# A helical minibinder against a DUF3037 domain-containing protein

The starting design is a 64-residue minibinder whose two helices lie against a DUF3037 domain-containing protein.

Target sequence: MSESYFYEYAVIRLVPRVEREEFLNVGIIMFCKRPCFLKAKHHINTAKLSQFEHELELADIERNLEAFHKICIGGKPGGPMAQEDHVSRFRWLTAERSSSIQTSRPHHGFSTDLEKTLERLFEELVM

Starting binder sequence: DIEELEELKDFLWDKFVYYLKLYNKAKKSGKGGDPEDEEYFYRMAQRFDRLRDVVYDILDRYAQ

Backbone model:
């Protein structure tokens, strides 16, 4: 018998210009309280990005996403928030609004295989 | 039922985000900001966050 887990996920969004309220899906962050699960994946479709009017540099975008991932992973390299527990890190990552990286509201579901669900969501919503 | 709990969780998330935005705005406005507003908004955000965690735990038990 497979165990079923309640999970949450959010879509990681690149916001080229905040005042235009436009965004590009660039990743998935997925959370489960028990078991302790907090993982993210990202992919930037540069062809789609080039269709937006923006002043962002790809290197800056990647640097901001790396900072996002460091908080997701946890530990001192990610700064003070990265040292909080995984519940607090997910909450901060999904509620906080930077200038260029944001998330959707958390969505939820049930899964018997969290890694497989993350891969499916990533393929369906980002790729 | 589970759908009603999921809707409640979403409502509590919206309230949490609403007060968190007010808190952040009050903190940035330090020049004329009212310290009581900043603390009030933070306390309200914490309240809705805690309530959302209770609903999350109930839903998590349904998965068991």
């Amino acid at each position: 018998m497979s165990e079923s887990y309640f999970y949450e996920y959010a879509v990681i969004r690149l916001v080229p210009r905040v005042e235009r309220e436009e965004f590009l899906n660039v990743g998935i962050i997925m959370f489960c309280k028990r078991p302790c699960f907090l993982k993210a994946k990202h992919h930037i479709n540069t062809a789609k990005l080039s269709q937006f009017e923006h002043e962002l540099e790809l290197a800056d975008i990647e640097r901001n996403l790396e900072a996002f991932h460091k908080i997701c992973i946890g530990g001192k390299p990610g700064g003070p928030m990265a040292q909080e527990d995984h519940v607090s890190r997910f909450r901060w990552l999904t509620a906080e609004r930077s200038s260029s990286i944001q998330t959707s509201r958390p969505h939820h579901g049930f899964s018997t295989d969290l890694e497989k669900t993350l891969e499916r969501l990533f393929e369906e919503l980002v790729m | 039922d589970i759908e009603e709990l999921e809707e409640l969780k979403d409502f509590l998330w919206d309230k949490f985000v609403y007060y968190l935005k007010l808190y952040n705005k009050a903190k940035k406005s330090g020049k004329g900001g009212d310290p009581e507003d900043e603390e009030y908004f933070y306390r309200m955000a914490q309240r809705f966050d805690r309530l959302r965690d209770v609903v999350y735990d109930i839903l998590d038990r349904y998965a068991q």

Helix 1 of the binder rests Trp13 and Phe16 on the target's helical residues Arg91, Thr94 and Ala95, and reaches a target strand at His108. Helix 2 sets Tyr56 against the target's Phe6, Glu8, Phe31 and Lys33, while its aspartates pair with the target's Lys33, Arg34 and Arg91.

All structures and binding changes described here are computed, not measured in the laboratory. Each step makes a substitution in the binder and compares the variant with the parent, the best design up to that point.

## The surface around the target's Arg91

The first step, D49Y, replaces a helix 2 aspartate that lies against the target's Arg91 and forms a salt bridge with it. The change is predicted to hurt binding, and the parent stays. The variant has no reliable modelled pose, so its contacts are unknown, but losing the charge that complements arginine is a plausible cause.

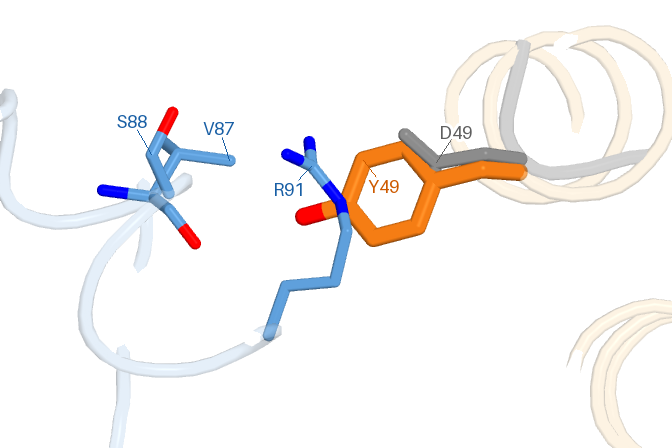
D49Y laid onto the parent's pose, with the old side chain gray, the new one orange and target residues Val87, Ser88 and Arg91 blue. Dashes in these pictures mark polar contacts in a single prediction; a bond that most other predictions lack is treated as absent in the text.

One helical turn along, R52Y replaces an arginine that forms a salt bridge with the target's Glu8. Here the substitution raises predicted binding greatly, and the variant becomes the parent. Tyr52 hydrogen bonds to Glu8 and packs against both Glu8 and Arg91, while several helix 1 contacts rearrange. Tyrosine probably suits the site because it keeps a polar link to Glu8, adds packing and removes a positive charge from beside Arg91.

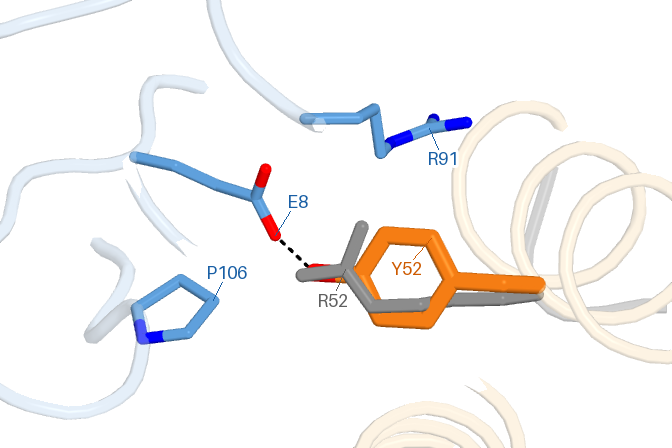
R52Y with target residues Glu8, Arg91 and Pro106.

On helix 1, W13I exchanges a tryptophan that covers the target's Arg91, Thr94, Ala95, Arg105 and Pro106. Against the parent, the variant loses heavily on predicted affinity and is set aside. Its placement on the target is uncertain. A branched aliphatic side chain may be a poor match for a patch that accommodates a flat ring with a polar NH group.

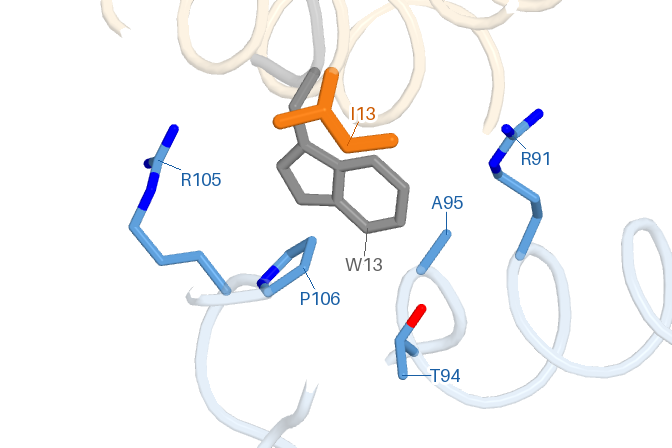
W13I laid onto the parent's pose, with target residues Arg91, Thr94, Ala95, Arg105 and Pro106.

## The end of helix 2 and the face of helix 1

Y62R alters a tyrosine near the end of helix 2 that makes no consistent contact with the target. The computed verdict is neutral, and the parent is retained. Arg62 also stays clear of the target, which probably explains why such different chemistry is tolerated.

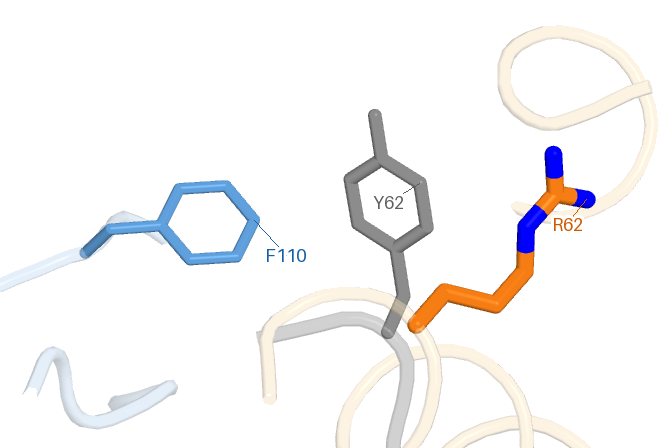
Y62R with target residue Phe110.

F16M replaces the helix 1 ring that packs against the target's Arg91 and Ala95. Predicted binding after this substitution is reduced, so Phe16 stays. Methionine makes no lasting contact, and the binder's Asp10 and Trp13 also lose interactions with the target's Arg105. A rigid ring seems to seat this helix better than a flexible chain does.

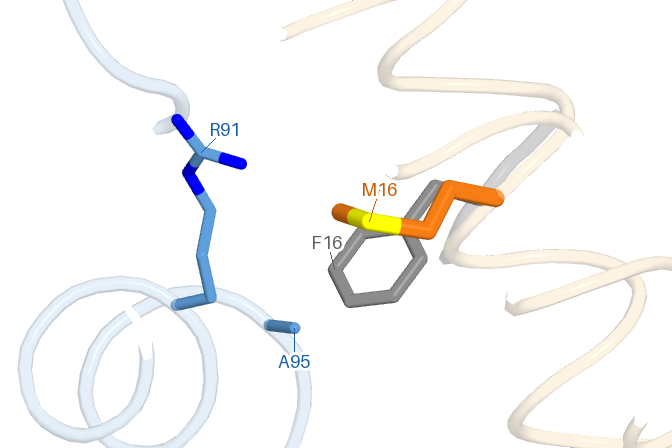
F16M with target residues Arg91 and Ala95.

Earlier in helix 1, E6K reverses the charge of a glutamate that touches and hydrogen bonds to the target's His108. The change hurts modelled binding and is dropped. Lysine keeps the packing but not the hydrogen bond, and the same two Arg105 interactions disappear, although the binder's Ala63 gains contact with the target's Tyr5. His108 likely favors a hydrogen bond acceptor, which lysine's side chain cannot supply.

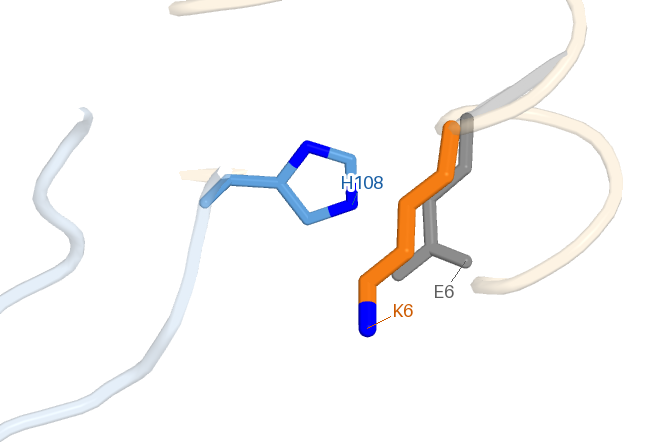
E6K with target residue His108.

## Helix 2 and the target's basic residues

D49N revisits the aspartate paired with the target's Arg91, keeping its size while removing its charge. Here the substitution lowers predicted binding, and Asp49 remains. Asparagine forms a hydrogen bond to Arg91 in place of the salt bridge, and a backbone hydrogen bond between the binder's Asp10 and the target's Arg105 is lost. Together with D49Y, this suggests that the charge itself matters.

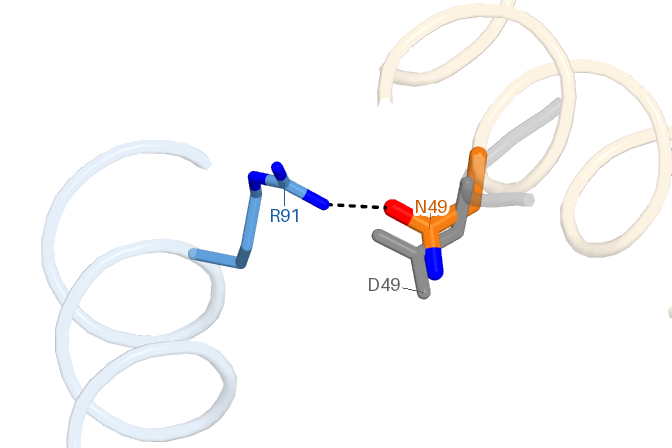
D49N with target residue Arg91.

Y52W enlarges the ring that packs against the target's Glu8 and Arg91 and hydrogen bonds to Glu8. Compared with the parent, the variant loses by a wide margin on computed affinity and is discarded. No dependable pose emerges. The indole may be too bulky, or unable to place a donor where the tyrosine hydroxyl meets Glu8.

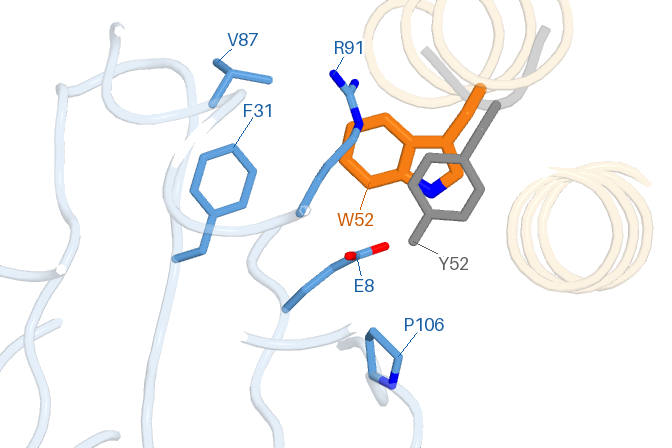
Y52W with target residues Glu8, Phe31, Val87, Arg91 and Pro106.

D53E lengthens an aspartate that forms salt bridges with both Lys33 and Arg91 of the target. The predicted result is a loss, leaving the parent in place. Glutamate keeps both bridges, but the binder's Asp57 loses its own with the target's Arg34. The extra methylene may disturb a closely spaced network of charges.

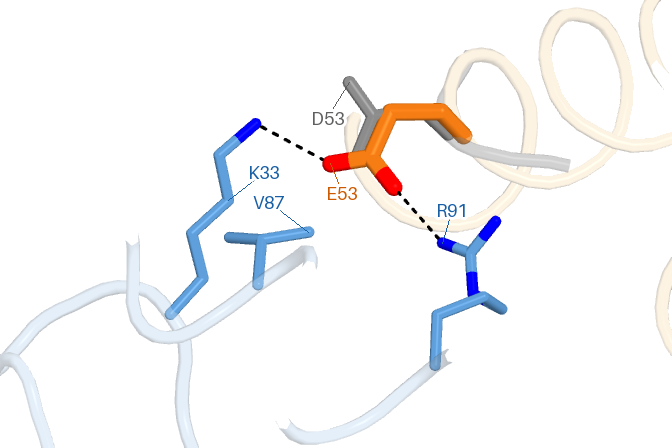
D53E with target residues Lys33, Val87 and Arg91.

D60E makes the same extension further along helix 2, where aspartate touches the target's Phe6 and pairs with its Arg34. Modelled binding after this substitution is improved, and the variant, now R52Y/D60E, becomes the parent. Glu60 has the same partners, so the contacts alone do not explain the gain. Glutamate might reach Arg34 more comfortably, and it generally favors helices more than aspartate does.

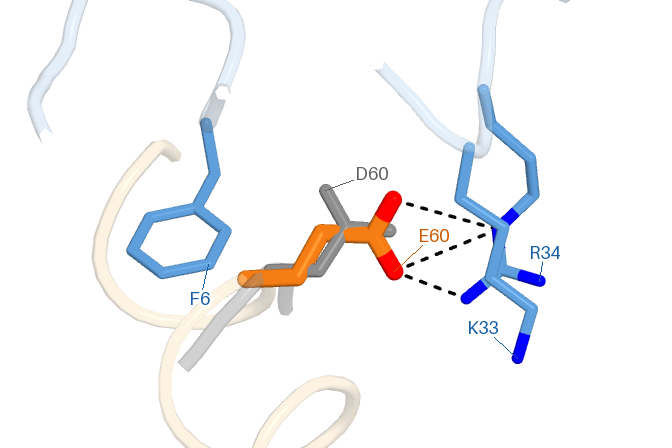
D60E with target residues Phe6, Lys33 and Arg34.

D49F puts a nonpolar ring in place of the aspartate that pairs with the target's Arg91. The change is expected to hurt binding and is not kept. Phe49 packs against the target's Ser88 and Arg91, and the binder's Lys9 gains contacts, but the salt bridge is gone and the binder's Phe16 leaves Arg91. As with tyrosine and asparagine, a neutral residue apparently cannot make up for the missing charge.

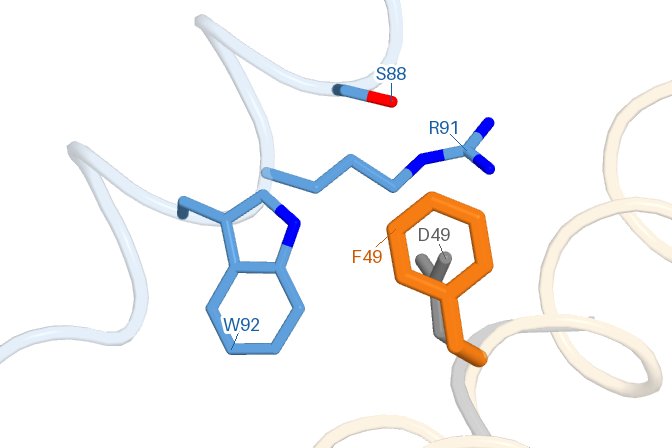
D49F with target residues Ser88, Arg91 and Trp92.

D53E is next made in the parent carrying Glu60, where Asp53 bridges the target's Lys33 and Arg91 and also packs against Arg91. Here it again lowers predicted binding, and Asp53 is retained. Both bridges survive, but the packing does not, and the binder's Phe16 and Leu20 lose contact with the target's Arg91 and Trp92, respectively. The two backgrounds together suggest that this site needs the shorter acid.

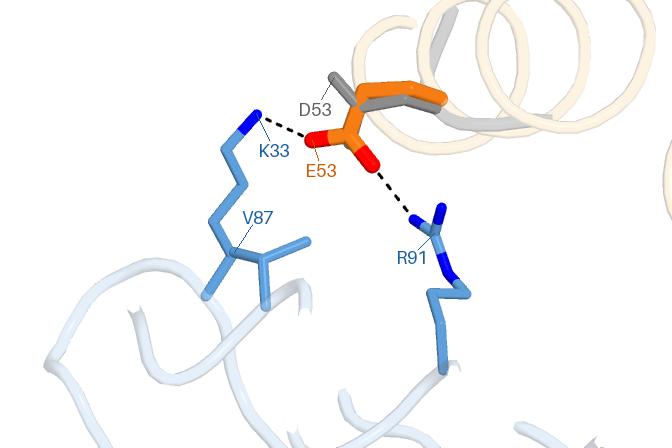
D53E in the Glu60 background, with target residues Lys33, Val87 and Arg91.

E60N shortens and neutralizes the glutamate that lies on the target's Phe6 and pairs with its Arg34. The variant falls far behind the parent in predicted affinity, so Glu60 stays. Asparagine still touches Phe6 but forms no salt bridge. Since aspartate, of similar size, makes that bridge, the missing charge is the likely cause.

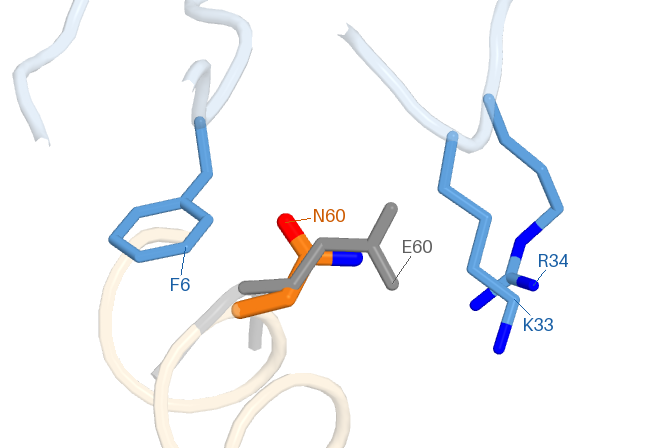
E60N with target residues Phe6, Lys33 and Arg34.

D57Q replaces the aspartate that forms salt bridges with the target's Lys33 and Arg34. The computed verdict is a loss, and the parent is unchanged. Glutamine only grazes these residues, and the binder's Leu20 loses contact with the target's Trp92. Two adjacent positive charges probably call for an acid, although the added length could also contribute.

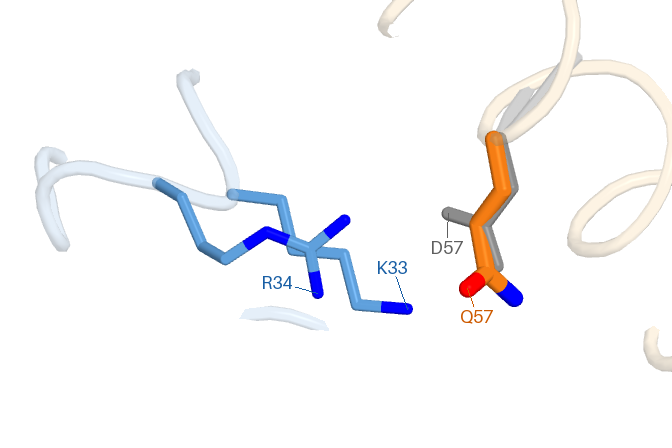
D57Q with target residues Lys33 and Arg34.

## The rim and the patch beside the target's Arg105

Q64N shortens the binder's C-terminal residue, which only brushes the target's Glu3 and Ser4. Predicted binding after this substitution is essentially unchanged, and the parent is kept. Asn64 lightly touches Ser4, and the binder's Leu20 gains contact with the target's Glu96. The terminus seems too loosely engaged for amide length to matter.

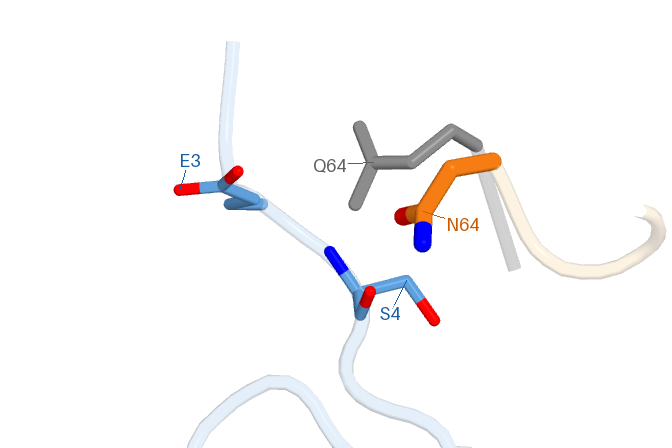
Q64N with target residues Glu3 and Ser4.

Q46N makes the same exchange on helix 2, at a glutamine with no persistent target contact. The change is neutral for modelled binding and is not carried forward. Asparagine finds no partner either, consistent with a position outside the interface.

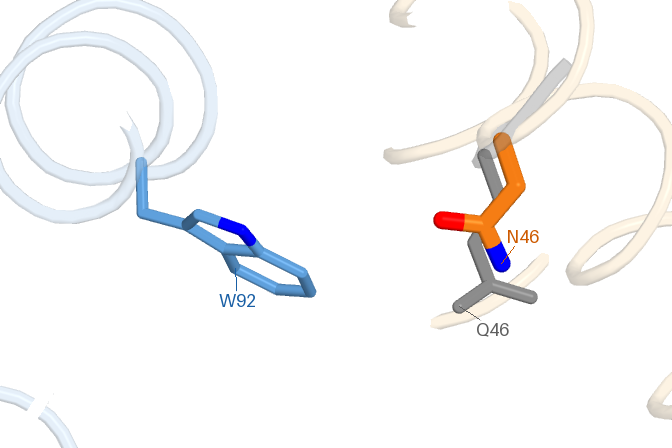
Q46N with target residue Trp92.

W13H places a smaller, more polar ring where tryptophan covers the target's Arg91, Thr94, Ala95, Arg105 and Pro106. Here the substitution raises predicted binding, and the variant becomes the parent. His13 keeps all this packing except that with Arg91, which the binder's Asp49 now rests against, and adds a hydrogen bond to the Thr94 backbone. Given the result with isoleucine, the patch appears to favor a flat ring that can hydrogen bond over sheer hydrophobic bulk.

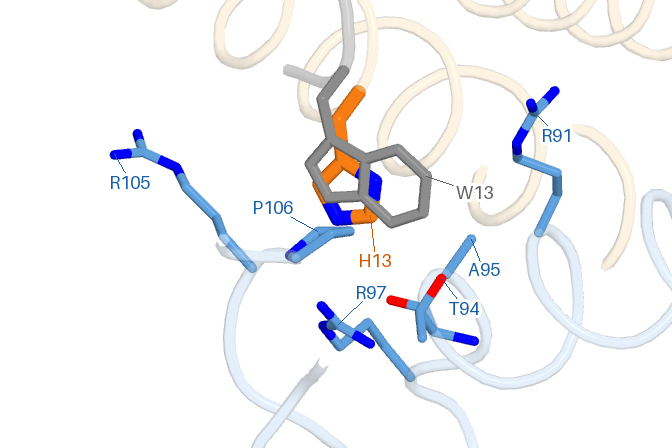
W13H with target residues Arg91, Thr94, Ala95, Arg97, Arg105 and Pro106.

D10N neutralizes a helix 1 aspartate that packs against the target's Arg105. Against the parent, the variant ties on predicted affinity and is not adopted. Asparagine preserves the contact. The charge may be dispensable because Asp10 forms no salt bridge, that role falling to the binder's Asp14.

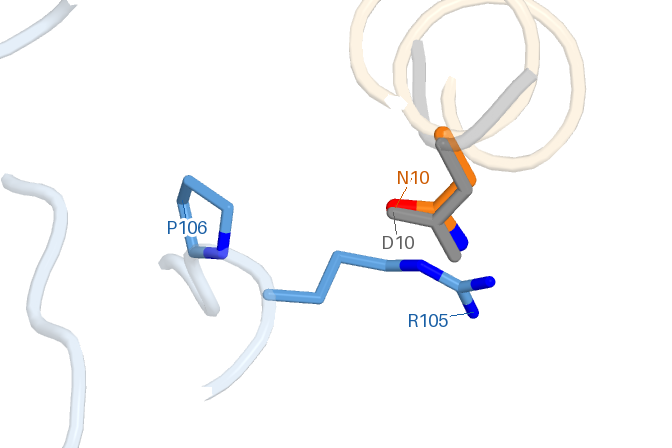
D10N with target residues Arg105 and Pro106.

## The interface as a whole

The best design overall is W13H/R52Y/D60E. Its predicted binding is far better than that of the starting design, and its interface is modelled with confidence.

Final binder sequence: DIEELEELKDFLHDKFVYYLKLYNKAKKSGKGGDPEDEEYFYRMAQRFDRLYDVVYDILERYAQ

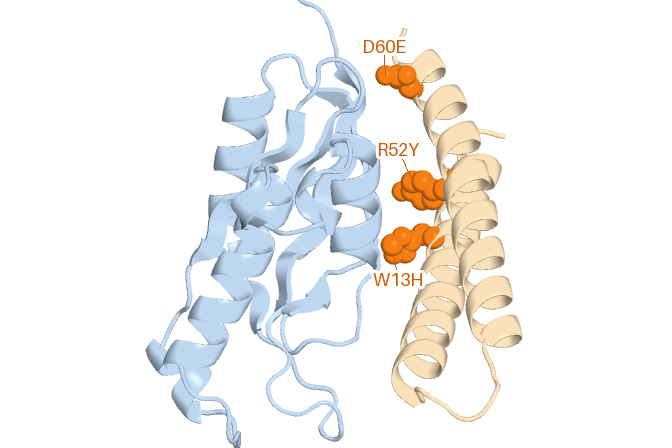
The final complex, with the target pale blue, the binder pale orange and the side chains that differ from the start as orange spheres.

The predictions favor a binder that meets the target's Lys33, Arg34 and Arg91 with a row of acids: aspartate at binder positions 49, 53 and 57, and glutamate at 60. Among these, tyrosine at 52 links the target's Glu8 and Arg91. The neighboring binder residue Tyr56 also packs extensively, though it is never varied. On helix 1, the predictions favor glutamate at 6 for the target's His108, histidine at 13 for its Thr94 backbone, and phenylalanine at 16 against its Arg91 and Ala95.

The same predictions argue against neutral residues at binder positions 49, 57 and 60, a longer acid at 53, tryptophan at 52, lysine at 6, and nonaromatic replacements at 13 and 16. Positions 10, 46, 62 and 64 each tolerate the substitution tried. Acidic side chains appear most valuable where they form salt bridges, and rings where their size and polar groups match the target surface.